# Mutations in a nanobody against a trafficking protein particle complex subunit

The target is a trafficking protein particle complex subunit from Eumetazoa, or possibly one domain of it.

Target sequence: MAVCVSVIGKENSPLYVWVGSGREELHLHYLAHTGLDVIQEKITSVTKTPGDTRDLYLGLLYATEEYKVFGYTTNTRIKFVIITDAANTTLRDNEIRMMFRRLHSLYTNVVCNPFYIPGHQISSREFDKGVAALVAGN

Starting nanobody, numbered sequentially: ELQLVESGGGLVQAGGSLTVSCAASGRTSNIRNMGWSRQAPGKERELVAVIYRDGSTEYADTVKGRFTISRDNAKNTLYLQMNSLKPEDTAMYYCAALWIGDGVPEYWGQGTQVTVSG

Structure prediction before any mutation:
């Protein structure tokens, strides 16, 4: 199951972090931050082909004994990280990809709000509800 | 290969202070994030402090305000300053390189014992 969802701004500051109930928050914060580090290493090390339309979903970034960490980046350099239990067998790659697409849509709705200041923490009831539905499998 | 060696542990009275340190050697240029974990007898290891690549820090609620993590990149040394120590802080303290790049997520040292007498 998904245990952490993170949205990271283009300045690499955390805009939103959700951690599953009963989980060690510091540990998952560190894992998400490390996911950002891996995203940045992937972006800078890839040799680009002219005309290449890069898939926004980066797939599995890394794993530990307990967790798998997945990444996604937007064309505006916003990064998403989703963390699942390592023993998770119910979320296949396509489902994780769809979770990122839903998260991207939720983020887009936030930045379309004229009162939202890009780069600031996300504080939105609708965003919170969207993340809750996302991690519940809806 | 990366090696981490902790030192500075010992016996200290409740309310006292102690600094533990961790010397890193080997593939130190790949280290991104570092931290301190601890394991008390009969308990699971818990992460208590993290210092990120950009110098920002995070702490577990149980130590926030009392512990300070810092890093000297020139010496490849990580520190944990522990103030206002409580008997509950008694544990083996482990230094961790929490990400070194290259797909290896974590390295730990052998630990240094901190014992707080009440």
């Amino acid at each position: 199951m998904a245990v952490c969802v993170s949205v990271i701004g283009k300045e690499n500051s955390p805009l939103y972090v959700w951690v599953g109930s009963g989980r060690e928050e510091l540990h998952l914060h560190y894992l998400a931050h490390t996911g950002l580090d891996v995203i940045q290493e992937k972006i800078t090390s890839v040799t680009k082909t002219p005309g290449d339309t890069r898939d926004l979903y980066l797939g599995l970034l890394y794993a530990t004994e307990e967790y798998k960490v997945f990444g996604y980046t937007t064309n505006t350099r916003i990064k998403f990280v989703i963390i699942t239990d390592a023993a998770n067998t119910t979320l296949r790659d396509n489902e994780i990809r769809m979770m990122f697409r839903r998260l991207h849509s939720l983020y887009t709705n936030v930045v379309c709000n004229p009162f939202y200041i890009p780069g600031h923490q996300i504080s939105s009831r609708e965003f919170d509800k969207g993340v809750a539905a996302l991690v519940a499998g809806n | 290969e990366l090696q981490l060696v902790e030192s500075g542990g010992g016996l200290v009275q409740a309310g006292g202070s102690l600094t533990v340190s961790c010397a890193a050697s080997g593939r130190t240029s790949n280290i991104r994030n570092m931290g301190w974990s601890r394991q008390a007898p009969g308990k699971e290891r818990e992460l208590v402090a993290v210092i990120y690549r950009d110098g920002s820090t995070e702490y577990a609620d149980t130590v926030k305000g009392r512990f300070t993590i810092s890093r000297d990149n020139a010496k490849n040394t990580l520190y944990l300053q522990m103030n206002s120590l409580k008997p509950e802080d008694t544990a083996m303290y482990y230094c961790a390189a929490l990400w070194i790049g290259d797909g290896v997520p974590e390295y730990w040292g052998q630990g240094t014992q901190v014992t707080v007498s009440g």

All structures and outcomes here reflect a computed view of the interface, not laboratory measurements.

## E to F at position 106

E to F at position 106 is worth a look, because it is predicted to impair binding greatly. This CDR3 glutamate only grazes target H27 and Y30, which does little to explain the loss, and the mutant cannot be placed reliably. The starting design remains the reference, the best design so far, from which each mutant is made.

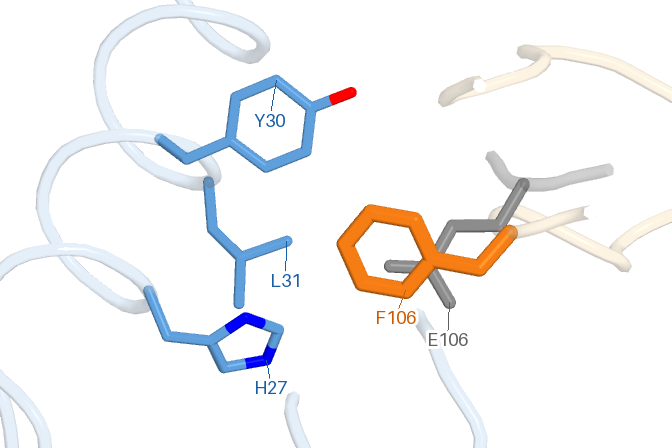
E to F at position 106, with the old side chain gray, the new one orange, and target H27, Y30 and L31 blue. Throughout, dashed lines are the polar contacts of just the one model drawn; the text follows the consensus of the predictions, so the two can differ.

## N to D at position 33

Put simply, N to D at position 33 makes the modelled binder stick far less tightly. The CDR1 asparagine hydrogen-bonds to target T34 and D37. Aspartate keeps only the T34 bond, probably because it cannot donate a hydrogen to D37. A new salt bridge from binder R32 to target D37 does not compensate.

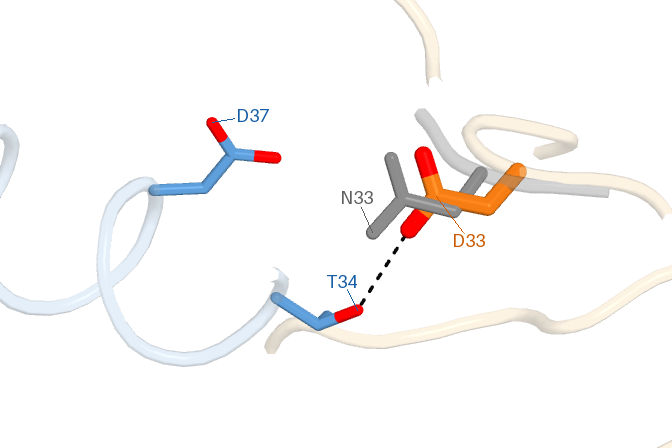
N to D at position 33, beside target T34 and D37.

## E to L at position 58

The binder is changed from E to L at position 58, and severe impairment is predicted to follow. In CDR2, glutamate lies against target L26 and H29 and hydrogen-bonds to the histidine. Leucine's side chain cannot make that bond, and no dependable pose emerges.

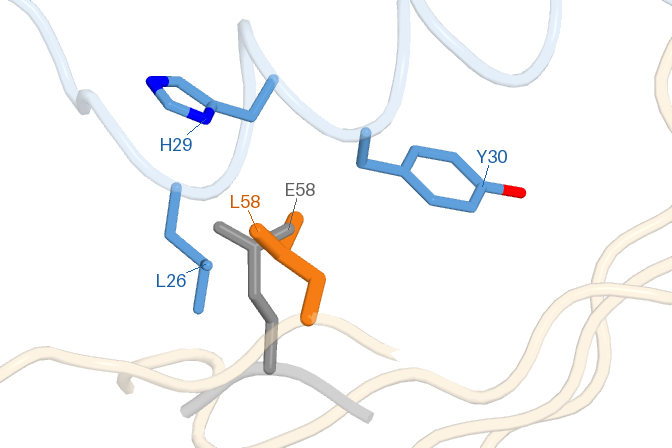
E to L at position 58, with target L26, H29 and Y30.

## E to T at position 58

E to T at position 58 deserves attention, because it sharply weakens predicted binding. The pose is again uncertain. Threonine is polar but short, so the two mutants together suggest that target H29 favors glutamate's reach and carboxylate.

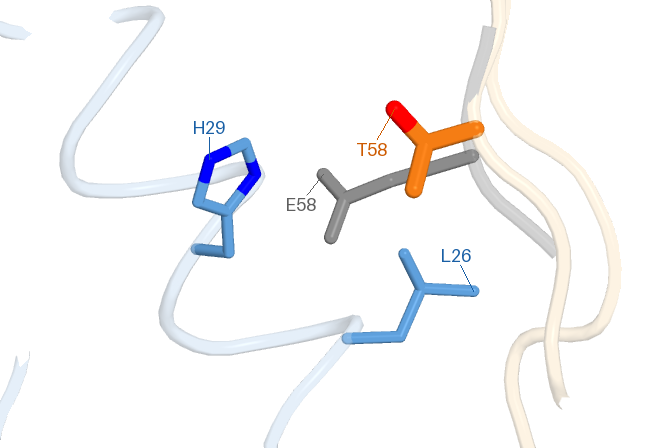
E to T at position 58, with target L26 and H29.

## W to M at position 99

In short, W to M at position 99 leaves predicted binding about as before. The CDR3 tryptophan rests on target T34 and V38, whereas methionine finds no lasting partner, and binder P105 loses target Y62. New contacts may offset this: binder R32 and I100 reach T34, and I100 also meets V38. The reference keeps W99.

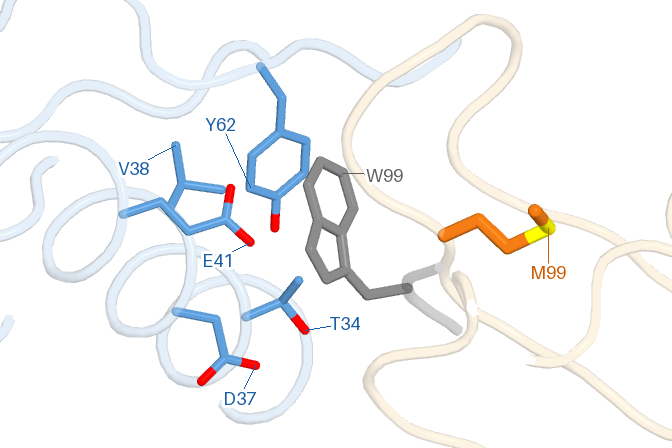
W to M at position 99, with target T34, D37, V38, E41 and Y62.

## V to F at position 50

Changing V to F at position 50 brings a large predicted loss of binding. This CDR2 valine sits against target L26. A phenyl ring may be too bulky for the space, though the mutant gives no trustworthy pose to confirm it.

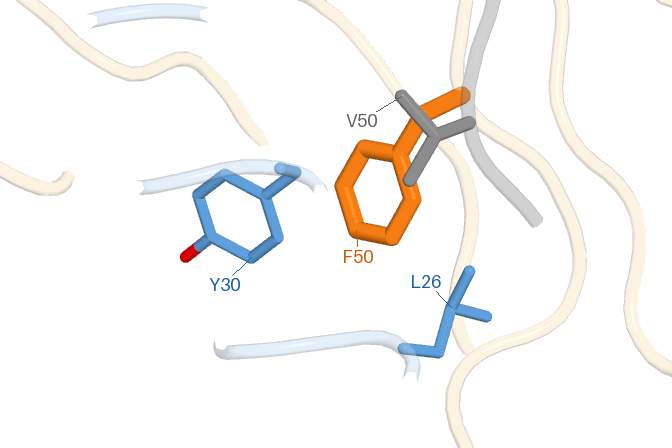
V to F at position 50, beside target L26 and Y30.

## L to M at position 98

L to M at position 98 is worth examining, because it improves predicted binding. The CDR3 leucine touches only target Y30, through packing and a backbone hydrogen bond. Methionine keeps both and adds target L31, T34 and Y62, plausibly because its unbranched chain reaches farther.

Elsewhere, binder R32 meets target D37, binder I100 meets target T34, and binder A97 gains a backbone hydrogen bond to target Y30. Binder N33, Y52 and W99 lose their links to target D37, Y30 and T34, respectively. This mutant becomes the reference.

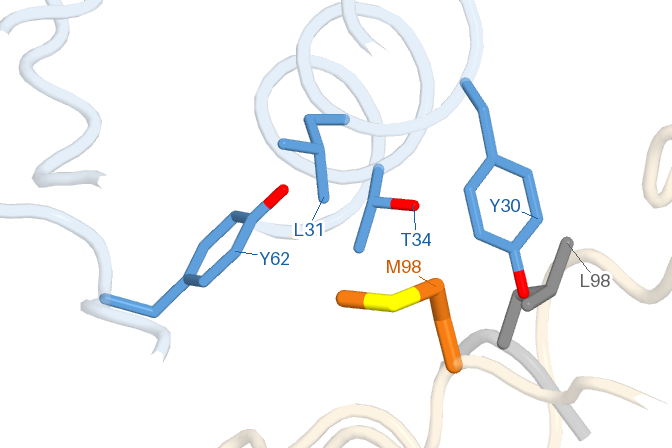
L to M at position 98, with target Y30, L31, T34 and Y62.

## Y to R at position 52

Put simply, Y to R at position 52 is expected to loosen binding greatly. The CDR2 tyrosine leans on target H33, while arginine forms a salt bridge with target E25 in a different pose. That charge pair apparently cannot replace the original fit.

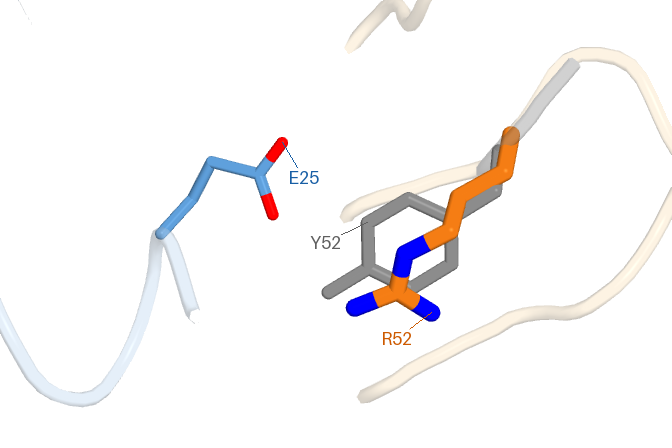
Y to R at position 52, with target E25 and the old binder laid onto the new pose.

## R to G at position 53

The binder is changed from R to G at position 53, and the predicted result is stronger binding. This CDR2 arginine only brushes target E41, and glycine makes no persistent contact. However, binder N33 regains its hydrogen bond to target D37, and binder Y52 returns to target Y30. Removing the long side chain may let these neighbors settle. G53 joins M98 in the reference.

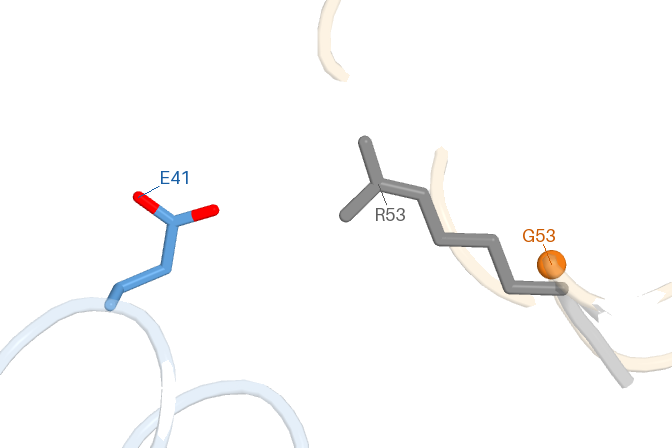
R to G at position 53, near target E41.

## Y to N at position 52

Y to N at position 52 merits a look, because predicted binding falls steeply. Tyrosine now lies against both target Y30 and H33. The small amide probably cannot cover those rings, and the mutant has no reliable placement.

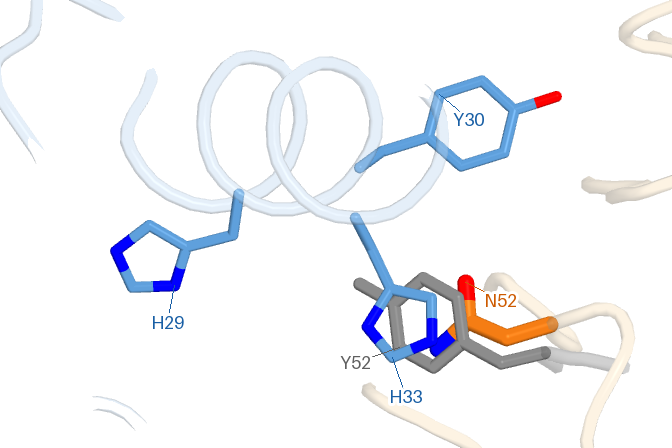
Y to N at position 52, with target H29, Y30 and H33.

## M to H at position 98

In plain terms, M to H at position 98 makes the modelled binder hold less tightly. Histidine keeps methionine's contacts with target Y30 and T34 and adds a hydrogen bond to T34, but gives up Y62. Binder I100 also loses T34. Since leucine likewise misses Y62, methionine's reach seems to matter.

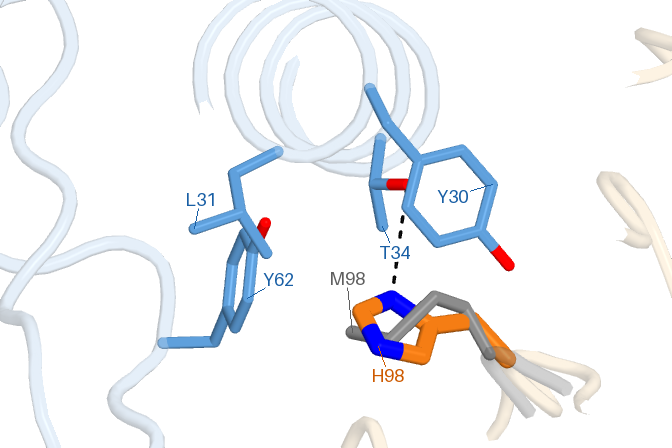
M to H at position 98, with target Y30, L31, T34 and Y62.

## N to L at position 33

Changing N to L at position 33 leads to much weaker predicted binding. Asparagine touches target Y30 and hydrogen-bonds to T34 and D37, and nonpolar leucine sustains none of this. The salt bridge from binder R32 to target E41 also disappears, as does the packing of binder I100 against target T34 and V38.

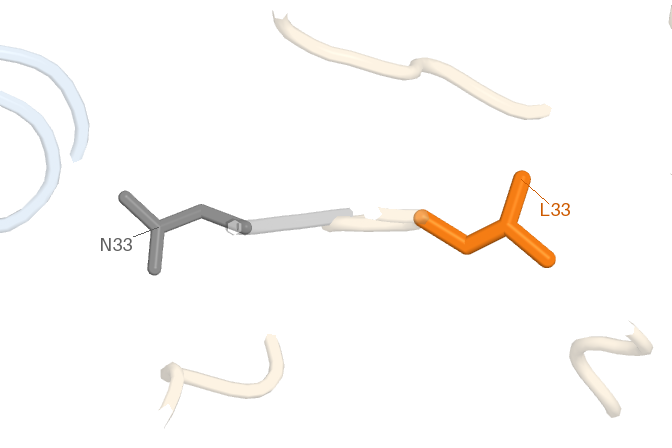
N to L at position 33, with the old binder laid onto the new pose and no target residue close enough to draw.

## N to R at position 33

N to R at position 33 is worth noting, because it badly impairs predicted binding. Arginine could in principle pair with target D37, but it may be too long for asparagine's place beside T34. The pose is too uncertain to tell.

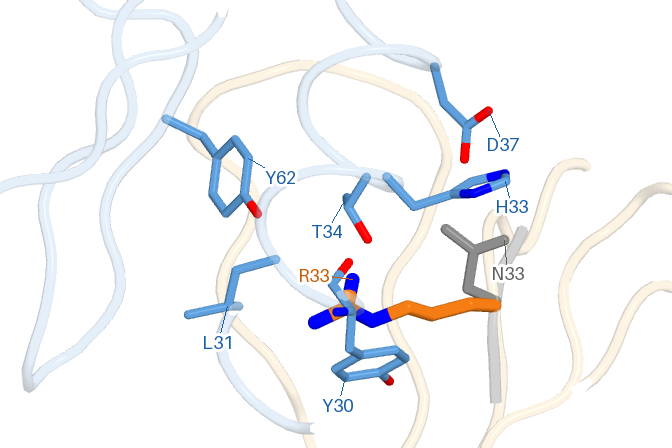
N to R at position 33, laid onto the earlier pose, with target residues including Y30, T34 and D37.

## Y to F at position 52

Put simply, Y to F at position 52 gives a far weaker predicted grip. Phenylalanine lacks only the hydroxyl and still meets target Y30 and H33, so the contacts leave this loss unexplained.

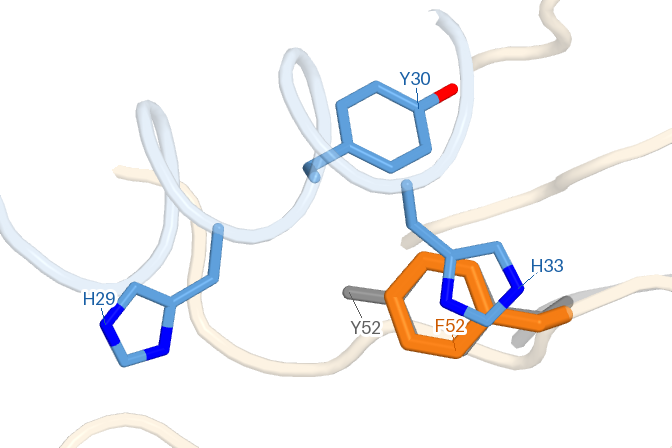
Y to F at position 52, with target H29, Y30 and H33.

## N to H at position 33

The binder is changed from N to H at position 33, and a large drop in predicted binding follows. Histidine retains target Y30 and the hydrogen bond to D37, but touches T34 without bonding. Binder R32 stops packing against target D37, and binder I100 leaves target T34 and V38. All four replacements suggest a need for a compact amide that bonds to both T34 and D37.

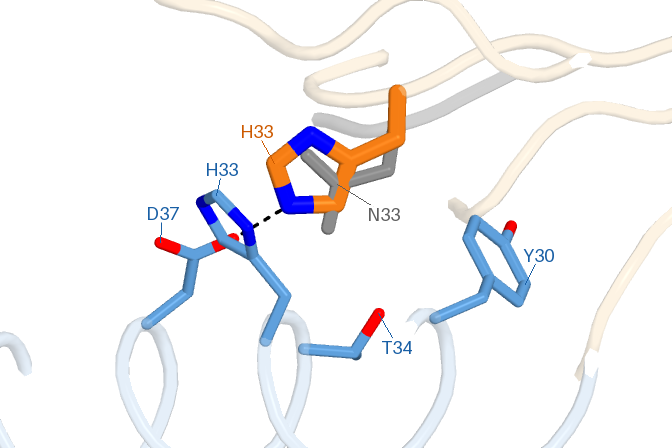
N to H at position 33, with target Y30, H33, T34 and D37.

## P to Y at position 105

P to Y at position 105 deserves a look, because it strengthens predicted binding. Neither the reference's CDR3 proline nor the tyrosine touches the target consistently, so direct contacts offer no explanation. Replacing proline might relax the loop's backbone. Y105 is carried forward.

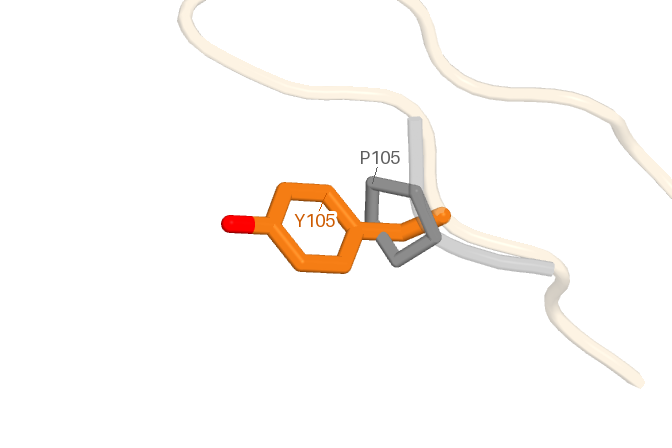
P to Y at position 105, with no target residue close enough to draw.

## E to L at position 106

In short, E to L at position 106 is predicted to make the binder stick less tightly. Glutamate skims target T64 and leucine skims target Y30, while binder N33 gains a backbone hydrogen bond to Y30. These contacts do not account for the loss, although the results for leucine and phenylalanine both suggest that hydrophobic residues suit this position poorly. E106 stays.

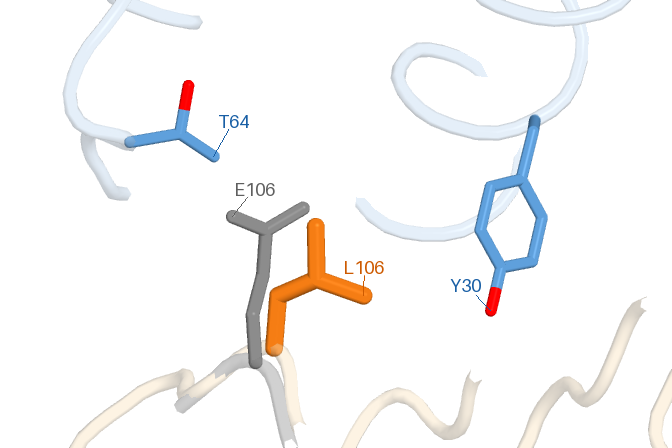
E to L at position 106, near target Y30 and T64.

## L to M at position 98, R to G at position 53 and P to Y at position 105

The best design overall carries these three mutations and is predicted to bind far better than the start, with a confidently modelled interface.

Final sequence: ELQLVESGGGLVQAGGSLTVSCAASGRTSNIRNMGWSRQAPGKERELVAVIYGDGSTEYADTVKGRFTISRDNAKNTLYLQMNSLKPEDTAMYYCAAMWIGDGVYEYWGQGTQVTVSG

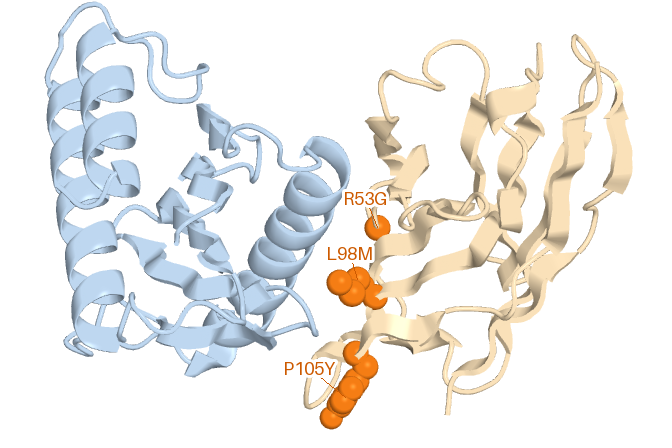
The final complex, with the target pale blue, the binder pale orange and the side chains that differ from the start as orange spheres.

The predictions favor a binder that covers the target's helical face around Y30 with nonpolar and aromatic side chains. Framework L47 and CDR2 V50 cover target L26 and Y30, and binder Y52 spans target Y30 and H33. In CDR3, flexible M98 reaches target Y30, T34 and Y62, while I100 covers target T34, D37 and V38, and V104 meets target Y62.

They also favor closely matched polar groups: the small amide of binder N33 for target T34 and D37, the positive charge of binder R32 for target D37 and E41, and the long acidic chain of binder E58 for target H29. Glycine at 53 and tyrosine at 105 appear to help indirectly, and position 99 tolerates methionine.

In the binder, the predictions argue against replacing N33, Y52 or E58, even with close relatives such as aspartate at 33 or phenylalanine at 52. They also disfavor a bulky ring at 50, histidine at 98 and hydrophobic side chains at 106.